# Replacing residues in a nanobody against an actinomycete cyclase

The target was a cyclase from Actinomycetes, and the sequence used may represent a single domain of it.

Target sequence: MFALQIEHAVKDFDMWKAVFDRDPADRAGSGVVAYRIGRPVEDEKYIVVELDFERRDQAEAFLAKLRSSVWDSPDVAPALAGSPQTRVIELVR

The binder was a nanobody (VHH) of 115 residues.

Starting sequence: QLQLVESGGGLVQAGGSMRLSCAASRNVGFDMMGWHRQAPGKQRELVAKIIGDRTDYADSVKGRFTISRDNTKNTVYLQMNSLKVEDTAVYYCAALSWLSAGAYWGQGTQVTVSS

Computed backbone of the complex, before any changes:
């Protein structure tokens, strides 16, 4: 079992949640079998999302889809303040 | 960095039609895209939004305005029909992603409806 972790600041959680719930990237069609959304206890303007996949290649493919559609520019992809942090992890036990 | 550039505004007579375009610097197929407007002395208000195949409209424009997009051109449109003088405003394109901290905005395009 593998997970894609995504975290970043948000200015308005309810607006963020509305977009997330519409599932524009098609989580289920991309192999996400479960997910959870959290916020740091002391910081309601920051989100942590964890998306579960059966295989590593599914998690990496979904991350690549998100990167190609949201984070990469045609000419330049500079580091930006507030950019999402992402990690693919293996879930042990 | 997402850049949004509006075009298509100008002067139009009441009852007329106009189409606004919003060119995005990247694919926005996963974004919630919207048109907002701000009349002089008023707060900016949502006019229309689109995410996936779902659209929503402010009551004041339902039946007259249509939001659409062409993901192959990274462009969002606002078709405005049966224009009224009260539709006069600066129209702004906006994009919101669940992968960003907040919305991105264009510079705006002026729409002026004369009687």
């Amino acid at each position: 079992m593998f997970a894609l972790q995504i975290e970043h600041a948000v200015k308005d959680f309810d607006m963020w949640k509305a977009v997330f719930d519409r599932d524009p990237a098609d989580r289920a069609g991309s192999g996400v079998v479960a997910y959870r959304i959290g916020r740091p206890v002391e910081d309601e303007k920051y989100i942590v999302v964890e998306l579960d996949f059966e295989r590593r290649d599914q998690a990496e493919a979904f991350l690549a889809k998100l990167r190609s559609s949201v984070w990469d520019s045609p000419d330049v992809a500079p580091a930006l303040a507030g950019s999402p942090q992402t990690r693919v992890i293996e879930l042990v036990r | 960095q997402l850049q949004l550039v509006e075009s298509g505004g100008g002067l139009v007579q009441a009852g007329g039609s106009m189409r606004l375009s919003c060119a995005a610097s990247r694919n926005v197929g996963f974004d919630m895209m919207g048109w907002h407007r701000q009349a002089p002395g008023k707060q900016r208000e949502l006019v229309a939004k689109i995410i996936g195949d779902r659209t929503d409209y402010a009551d004041s424009v339902k039946g007259r305005f249509t939001i659409s997009r062409d993901n192959t051109k990274n462009t969002v449109y606002l078709q405005m029909n049966s224009l009224k003088v009260e539709d006069t405003a600066v129209y702004y394109c906006a994009a919101l992603s669940w992968l960003s901290a907040g919305a991105y905005w264009g510079q705006g395009t002026q729409v002026t409806v004369s009687s």

The site on the target comprised helical residues (M15, W16, V19, R22, K65, L66, S69, V70, W71 and A79), strand residues (H8 and A9) and loop residues (V10, K11, D12, P24, A25, D75, V76, L80 and P84). Numbering is sequential along each chain and follows no antibody scheme.

Every structure and binding outcome described here was computed, and none was measured. Each step made one or more replacements in the baseline, meaning the best design up to that point. The starting nanobody could not be placed on the target with confidence.

## Step 1: S100D

The S100D variant, altered in CDR3, was predicted to bind more tightly than the starting design. With serine there had been no reliable pose to inspect. The new aspartate rested against target K11, and the two residues formed a hydrogen bond between their backbones. A negative side chain plausibly suited the neighboring lysine, although it may also have shaped the loop. S100D entered the baseline.

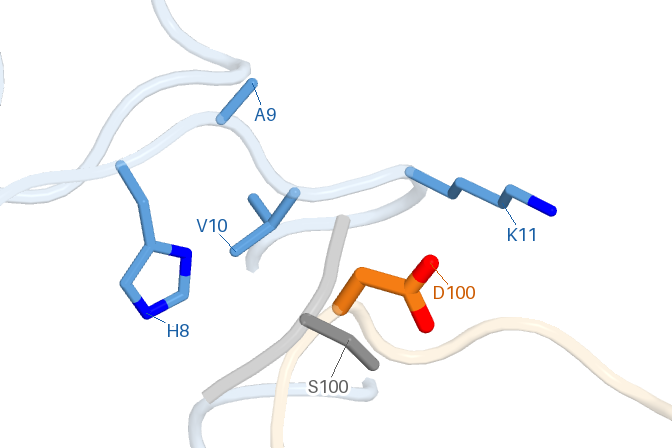
S100D near target H8, A9, V10 and K11, with the old side chain in gray, the new one in orange and target residues in blue. Throughout, dashed lines are the polar contacts of just the one model drawn; the text counts only contacts that most of the models share.

## Step 2: D100I

The predicted effect of D100I on affinity was strongly detrimental. Aspartate had held this part of CDR3 against target K11, whereas isoleucine left the nanobody without a dependable placement. Isoleucine is uncharged and branches close to the backbone, so it may have both removed an attraction and disturbed the loop. D100 stayed.

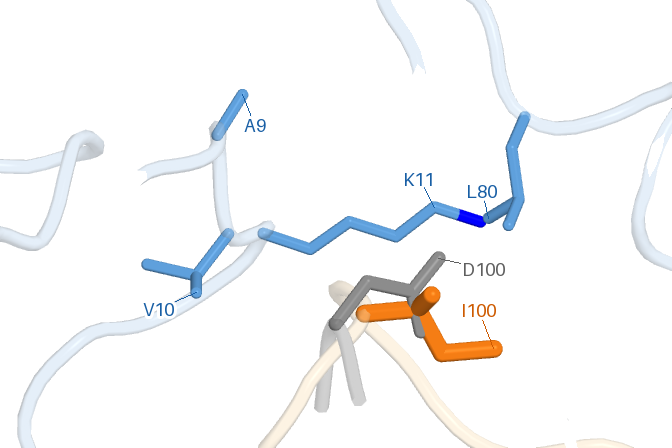
D100I laid onto the earlier design's pose, beside target A9, V10, K11 and L80.

## Step 3: F30Y

The CDR1 replacement F30Y was assessed next, and the computed verdict was detrimental. Phenylalanine had lain against target P24, A25, K65, L66, S69 and V70. Tyrosine kept P24, A25 and S69 and formed a hydrogen bond to S69, but lost the others, while binder R26 parted from target S73. The added hydrogen bond apparently did not repay the lost nonpolar packing, and F30 was retained.

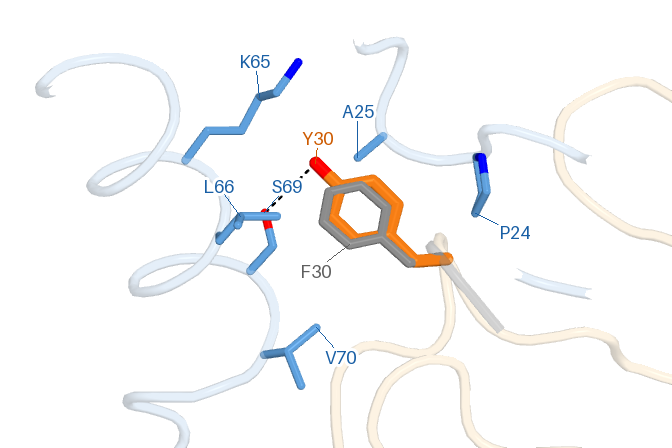
F30Y among target P24, A25, K65, L66, S69 and V70.

## Step 4: R26Y

Once R26Y was made in CDR1, the nanobody was expected to grip the target far more loosely than the baseline did. Arginine had leaned on target S73, but with tyrosine the whole pose became uncertain. That modest contact hardly explained so large a loss, though arginine's charge or flexibility may have mattered. The replacement was dropped.

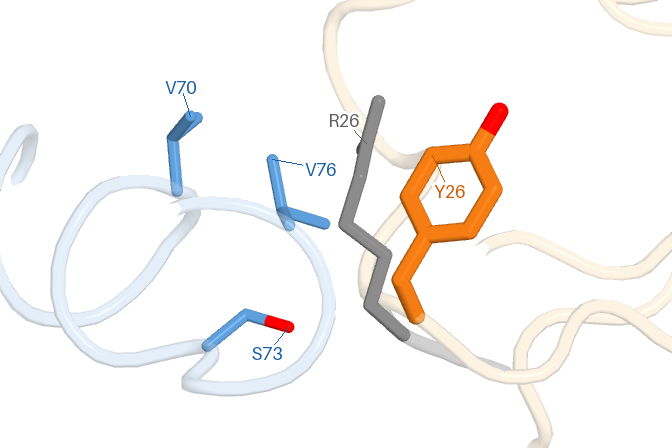
R26Y with target V70, S73 and V76.

## Step 5: D100T

Set against the baseline, D100T was predicted to bind much more weakly. The backbone hydrogen bond and packing with target K11 gave way to an unresolved binding mode. Threonine is polar and close to aspartate in size, which suggested that those properties alone were not enough at this CDR3 position. The baseline kept its aspartate.

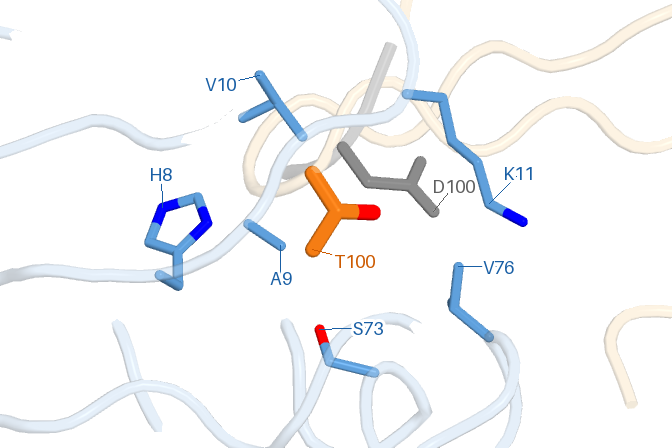
D100T with target H8, A9, V10, K11, S73 and V76.

## Step 6: A101G

Placed in the baseline's CDR3, A101G appeared favorable to modelled binding. Alanine had pressed against target M15 and W16, while glycine only grazed these and D12.

The gains came elsewhere. Binder W98 acquired a backbone hydrogen bond to target W16, binder D100 paired its backbone with that of target D12, and binder Y104 hydrogen-bonded to target K11. In exchange, binder F30 lost target L66, and binder L99 lost target H8 and P84. Removing the methyl group probably gave the loop room or freedom to settle differently. A101G was carried forward.

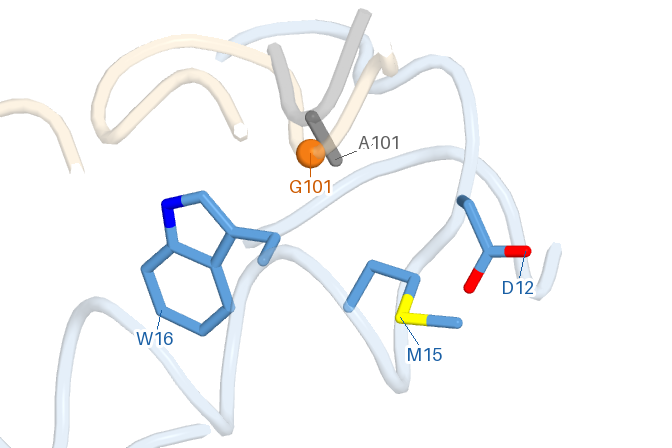
A101G beside target D12, M15 and W16.

## Step 7: D100G

The complex with the D100G variant was predicted to be far weaker than the baseline's. Aspartate had contacted target K11 and made backbone hydrogen bonds with K11 and D12, but glycine yielded no trustworthy pose. Glycine can make backbone bonds too, so the side chain seemed necessary to support them. Consecutive glycines may also have left CDR3 too mobile. The baseline was unchanged.

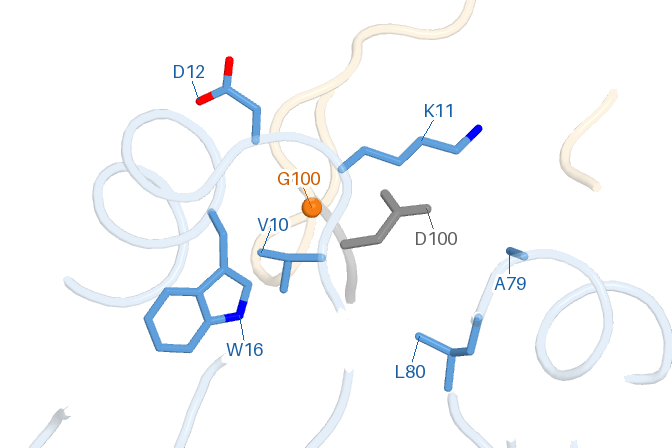
D100G laid onto the earlier design's pose, with target V10, K11, D12, W16, A79 and L80.

## Step 8: D100R

For D100R, the computed effect on affinity was severely detrimental. In place of aspartate's backbone pairing with target K11 and D12, no convincing arrangement emerged. Arginine reversed the charge and added length next to a target lysine, and either could have been responsible. It was not adopted.

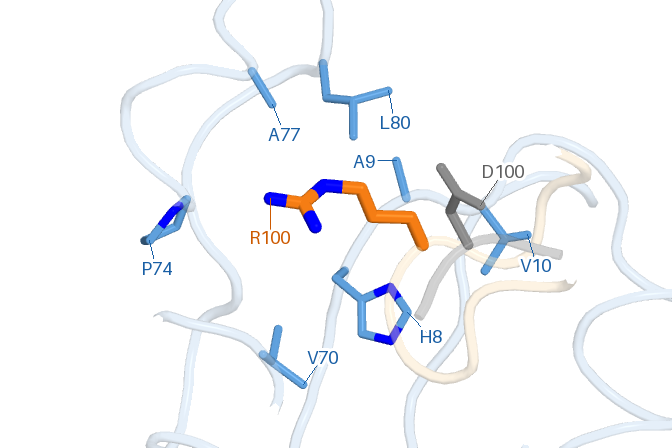
D100R with target H8, A9, V10, V70, P74, A77 and L80.

## Step 9: L99F

Evaluation of L99F in CDR3 returned a predicted benefit. Leucine had contacted target V70, V76 and L80. Phenylalanine kept these and also reached H8, W71 and P84. The larger, flat ring appeared to fill this mostly nonpolar patch more completely, with the target's histidine, tryptophan and proline rings as suitable partners. F99 joined the baseline.

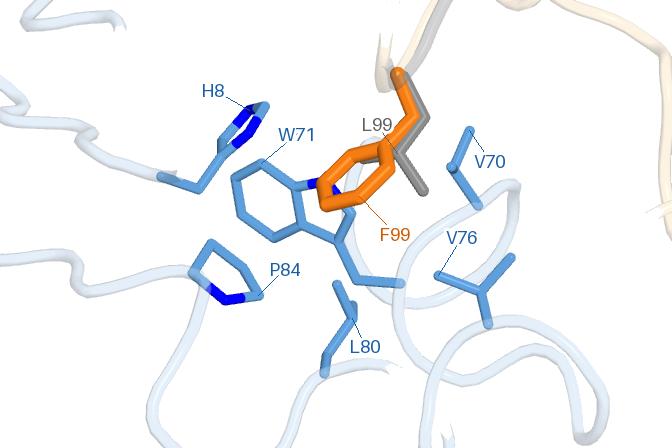
L99F among target H8, V70, W71, V76, L80 and P84.

## Step 10: I51V

With I51V in CDR2, the nanobody was expected to hold the target about as tightly as before. Both isoleucine and valine sat against target R22 and P24, so the extra carbon of isoleucine seemed to contribute little. With nothing gained, the baseline kept I51.

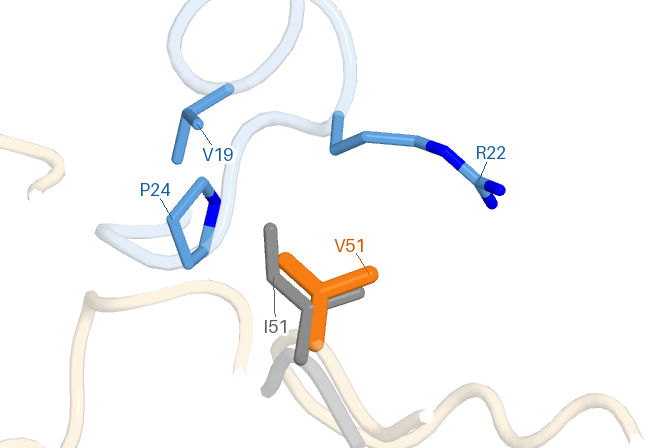
I51V near target V19, R22 and P24.

## Step 11: G101D

Compared with the baseline, G101D had much weaker predicted binding. Glycine had skimmed target D12, M15 and W16, whereas the aspartate variant could not be positioned reliably. Repulsion from target D12 was possible, but neutral alanine had also fared worse than glycine. Limited space or a need for backbone freedom in CDR3 would fit both results. G101 remained.

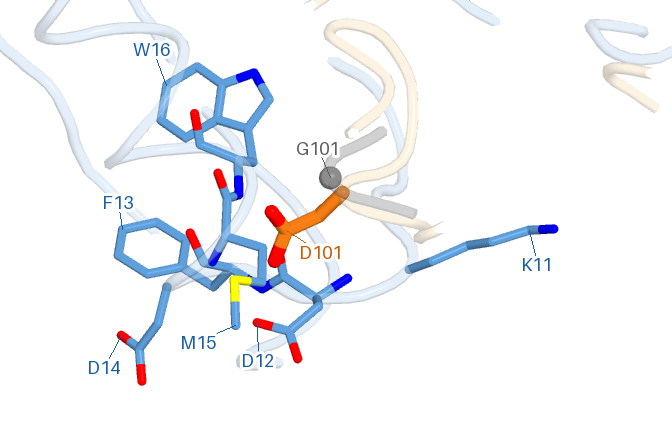
G101D laid onto the earlier design's pose, beside target K11, D12, F13, D14, M15 and W16.

## Step 12: L96I/Y104V

The CDR3 pair L96I/Y104V seemed unfavorable to binding in the prediction. Isoleucine preserved leucine's contacts with target M15 and V19. Valine lost tyrosine's hydrogen bond to target K11 and found no lasting partner.

Binder M32 gained contact with target V19, and binder D56 and D100 formed salt bridges with target R22 and K11, respectively, yet the design still fell behind. The missing tyrosine bond was a plausible cause, but neither replacement was tested alone. Both were discarded.

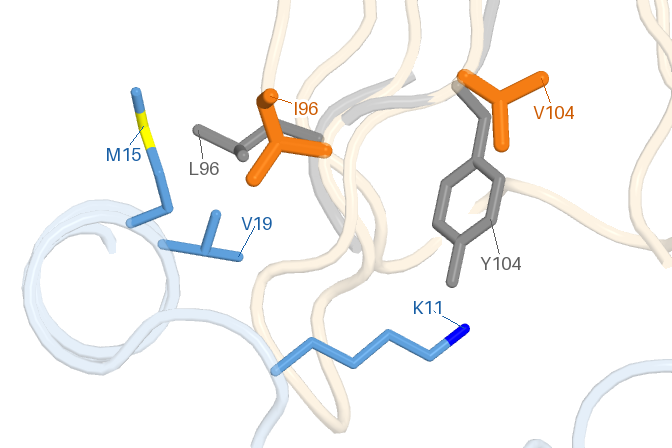
L96I/Y104V with target K11, M15 and V19.

## Step 13: F99W

The F99W variant was modelled as binding less tightly than the baseline. Tryptophan retained phenylalanine's contacts with target V70, W71 and P84 but gave up H8, V76 and L80. Together with the leucine result, this suggested a preferred size and shape at this CDR3 position: leucine reached too little of the patch, and tryptophan fitted it awkwardly. F99 was kept.

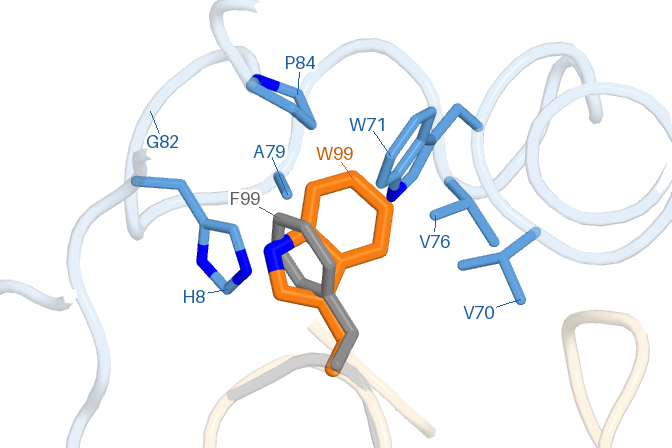
F99W among target H8, V70, W71, V76, A79, G82 and P84.

## Step 14: G29I/R54D

The joint effect of G29I/R54D on predicted affinity was beneficial. In CDR1, glycine had made no consistent contact, and isoleucine just brushed target S69. In CDR2, arginine had hydrogen-bonded to the backbone of target R22, whereas aspartate formed a salt bridge with that residue. Binder N27 traded packing against target S69 for a hydrogen bond to its backbone, and binder F99 lost target V70.

Swapping a like charge for an opposite one beside target R22 offered a reasonable explanation, though the contributions could not be separated. Both replacements entered the baseline.

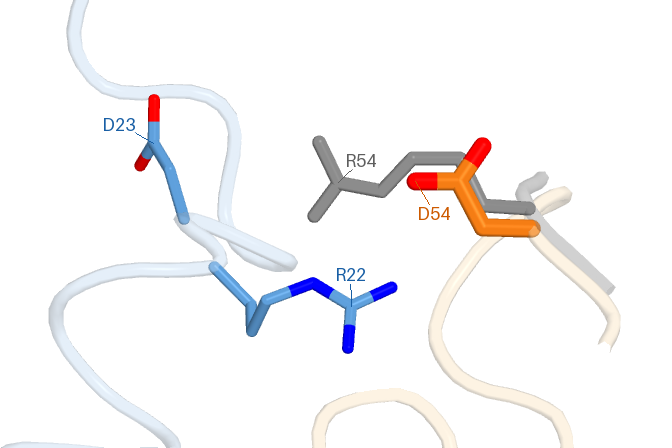
R54D beside target R22 and D23.

## Step 15: W98V/Y104F

When W98V/Y104F was evaluated in CDR3, the computed verdict was detrimental. Tryptophan had spanned target V19, P24, L66 and V70 and made a backbone hydrogen bond to W16. Valine kept only V19 and V70. Phenylalanine, lacking tyrosine's hydroxyl, lost the hydrogen bond to target K11 and merely grazed K11 and D75. Binder R26 also lost target V76. Either replacement could have contributed to the decline, and neither was kept.

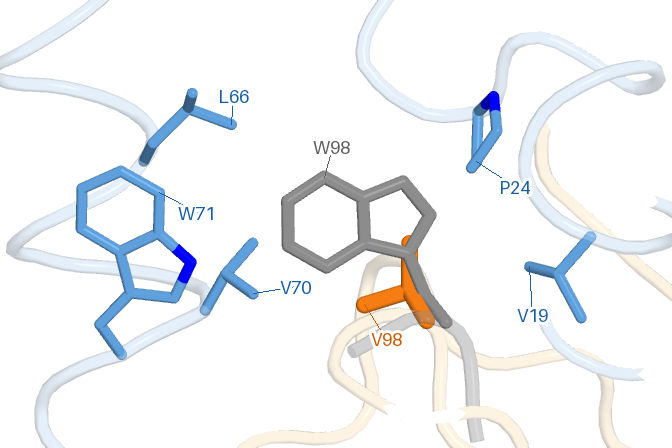
W98V with target V19, P24, L66, V70 and W71.

## Step 16: W98L

After W98L, the nanobody's predicted grip was far looser than the baseline's. Leucine kept the backbone hydrogen bond to target W16 and the contact with V19, and it added F20, but it no longer reached P24, L66 or V70.

Nearby in CDR3, F99 lost target H8, and D100 lost both its contact with target V10 and its backbone bond to D12. Renewed packing of binder N27 and F99 against target S69 and V70, respectively, did not compensate. The broad tryptophan ring probably both bridged the site and braced the loop, and it stayed.

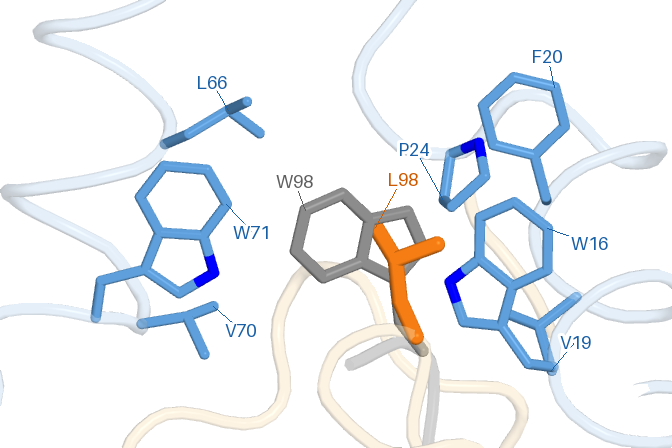
W98L among target W16, V19, F20, P24, L66, V70 and W71.

## Step 17: S97R

Relative to the baseline, S97R was computed to bind more weakly. Serine and arginine alike made only glancing contact with target V19. Elsewhere, binder R26 lost target V76, while binder F99 lost target L80 and regained V70. The cost therefore seemed indirect, perhaps because a long, charged side chain in CDR3 displaced its neighbors. S97 was retained.

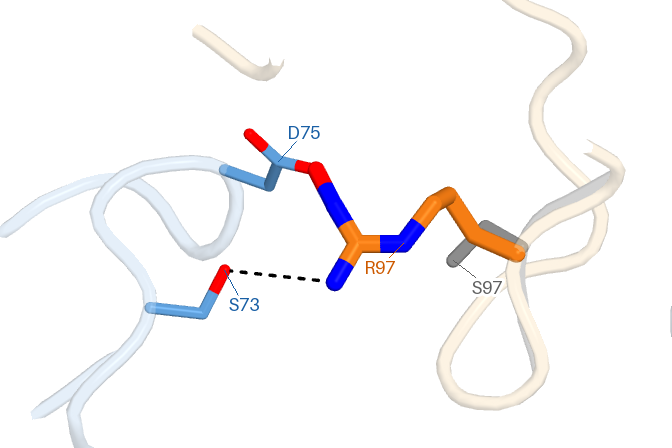
S97R with target S73 and D75.

## Step 18: D100Y

Introduced into the baseline, D100Y appeared highly unfavorable to predicted binding. Aspartate had lain against target V10 and K11, with backbone hydrogen bonds to K11 and D12. Tyrosine kept the K11 bond but packed against target V76 and L80 instead. Binder G101 took over the backbone bond to target D12, and binder F99 regained target V70.

These exchanges did not readily explain the size of the loss. As with the other residues tried here, the absence of a short, negative side chain may have been decisive. D100 stayed.

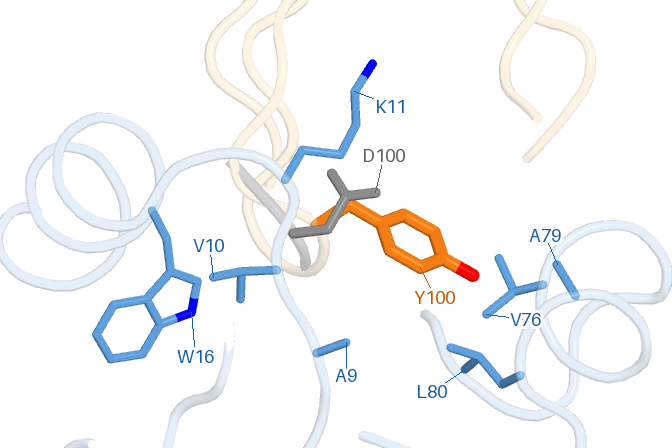
D100Y with target A9, V10, K11, W16, V76, A79 and L80.

## The resulting design

The best design overall was G29I/R54D/L99F/S100D/A101G, reached in step 14. It was predicted to bind far better than the start, and its interface was modelled with confidence.

Final sequence: QLQLVESGGGLVQAGGSMRLSCAASRNVIFDMMGWHRQAPGKQRELVAKIIGDDTDYADSVKGRFTISRDNTKNTVYLQMNSLKVEDTAVYYCAALSWFDGGAYWGQGTQVTVSS

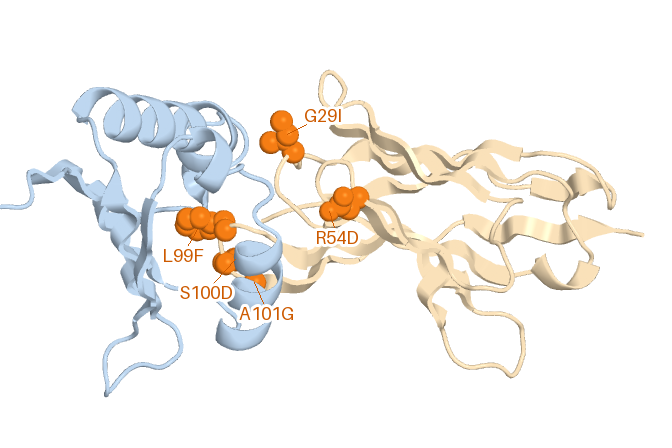
The whole final complex, with the target in pale blue, the binder in pale orange and side chains that differ from the start as orange spheres.

## What this target wants from a binder

The predictions favored an interface built around CDR3. They preferred tryptophan at binder position 98, across target V19, P24, L66 and V70, and phenylalanine at 99, against target H8, W71, L80 and P84. Aspartate at 100, paired through its backbone with target K11 and D12, beat every alternative tried, and glycine at 101 beat alanine and aspartate. Binder L96 covered target M15 and V19, and binder Y104 hydrogen-bonded to target K11, although neither was varied alone.

In CDR1, the predictions favored F30 and R26 over tyrosine. In CDR2, position 51 accepted isoleucine or valine, and aspartate at 54 complemented target R22, though its benefit was seen only together with binder I29. Binder K49 remained close to that same arginine, a possible repulsion that went untested.

The predictions argued against shrinking binder W98, moving to leucine or tryptophan at 99, replacing D100, adding a side chain at 101 or placing arginine at 97. They also cautioned against judging a replacement by a new hydrogen bond or salt bridge alone, without checking what the rest of the interface had lost.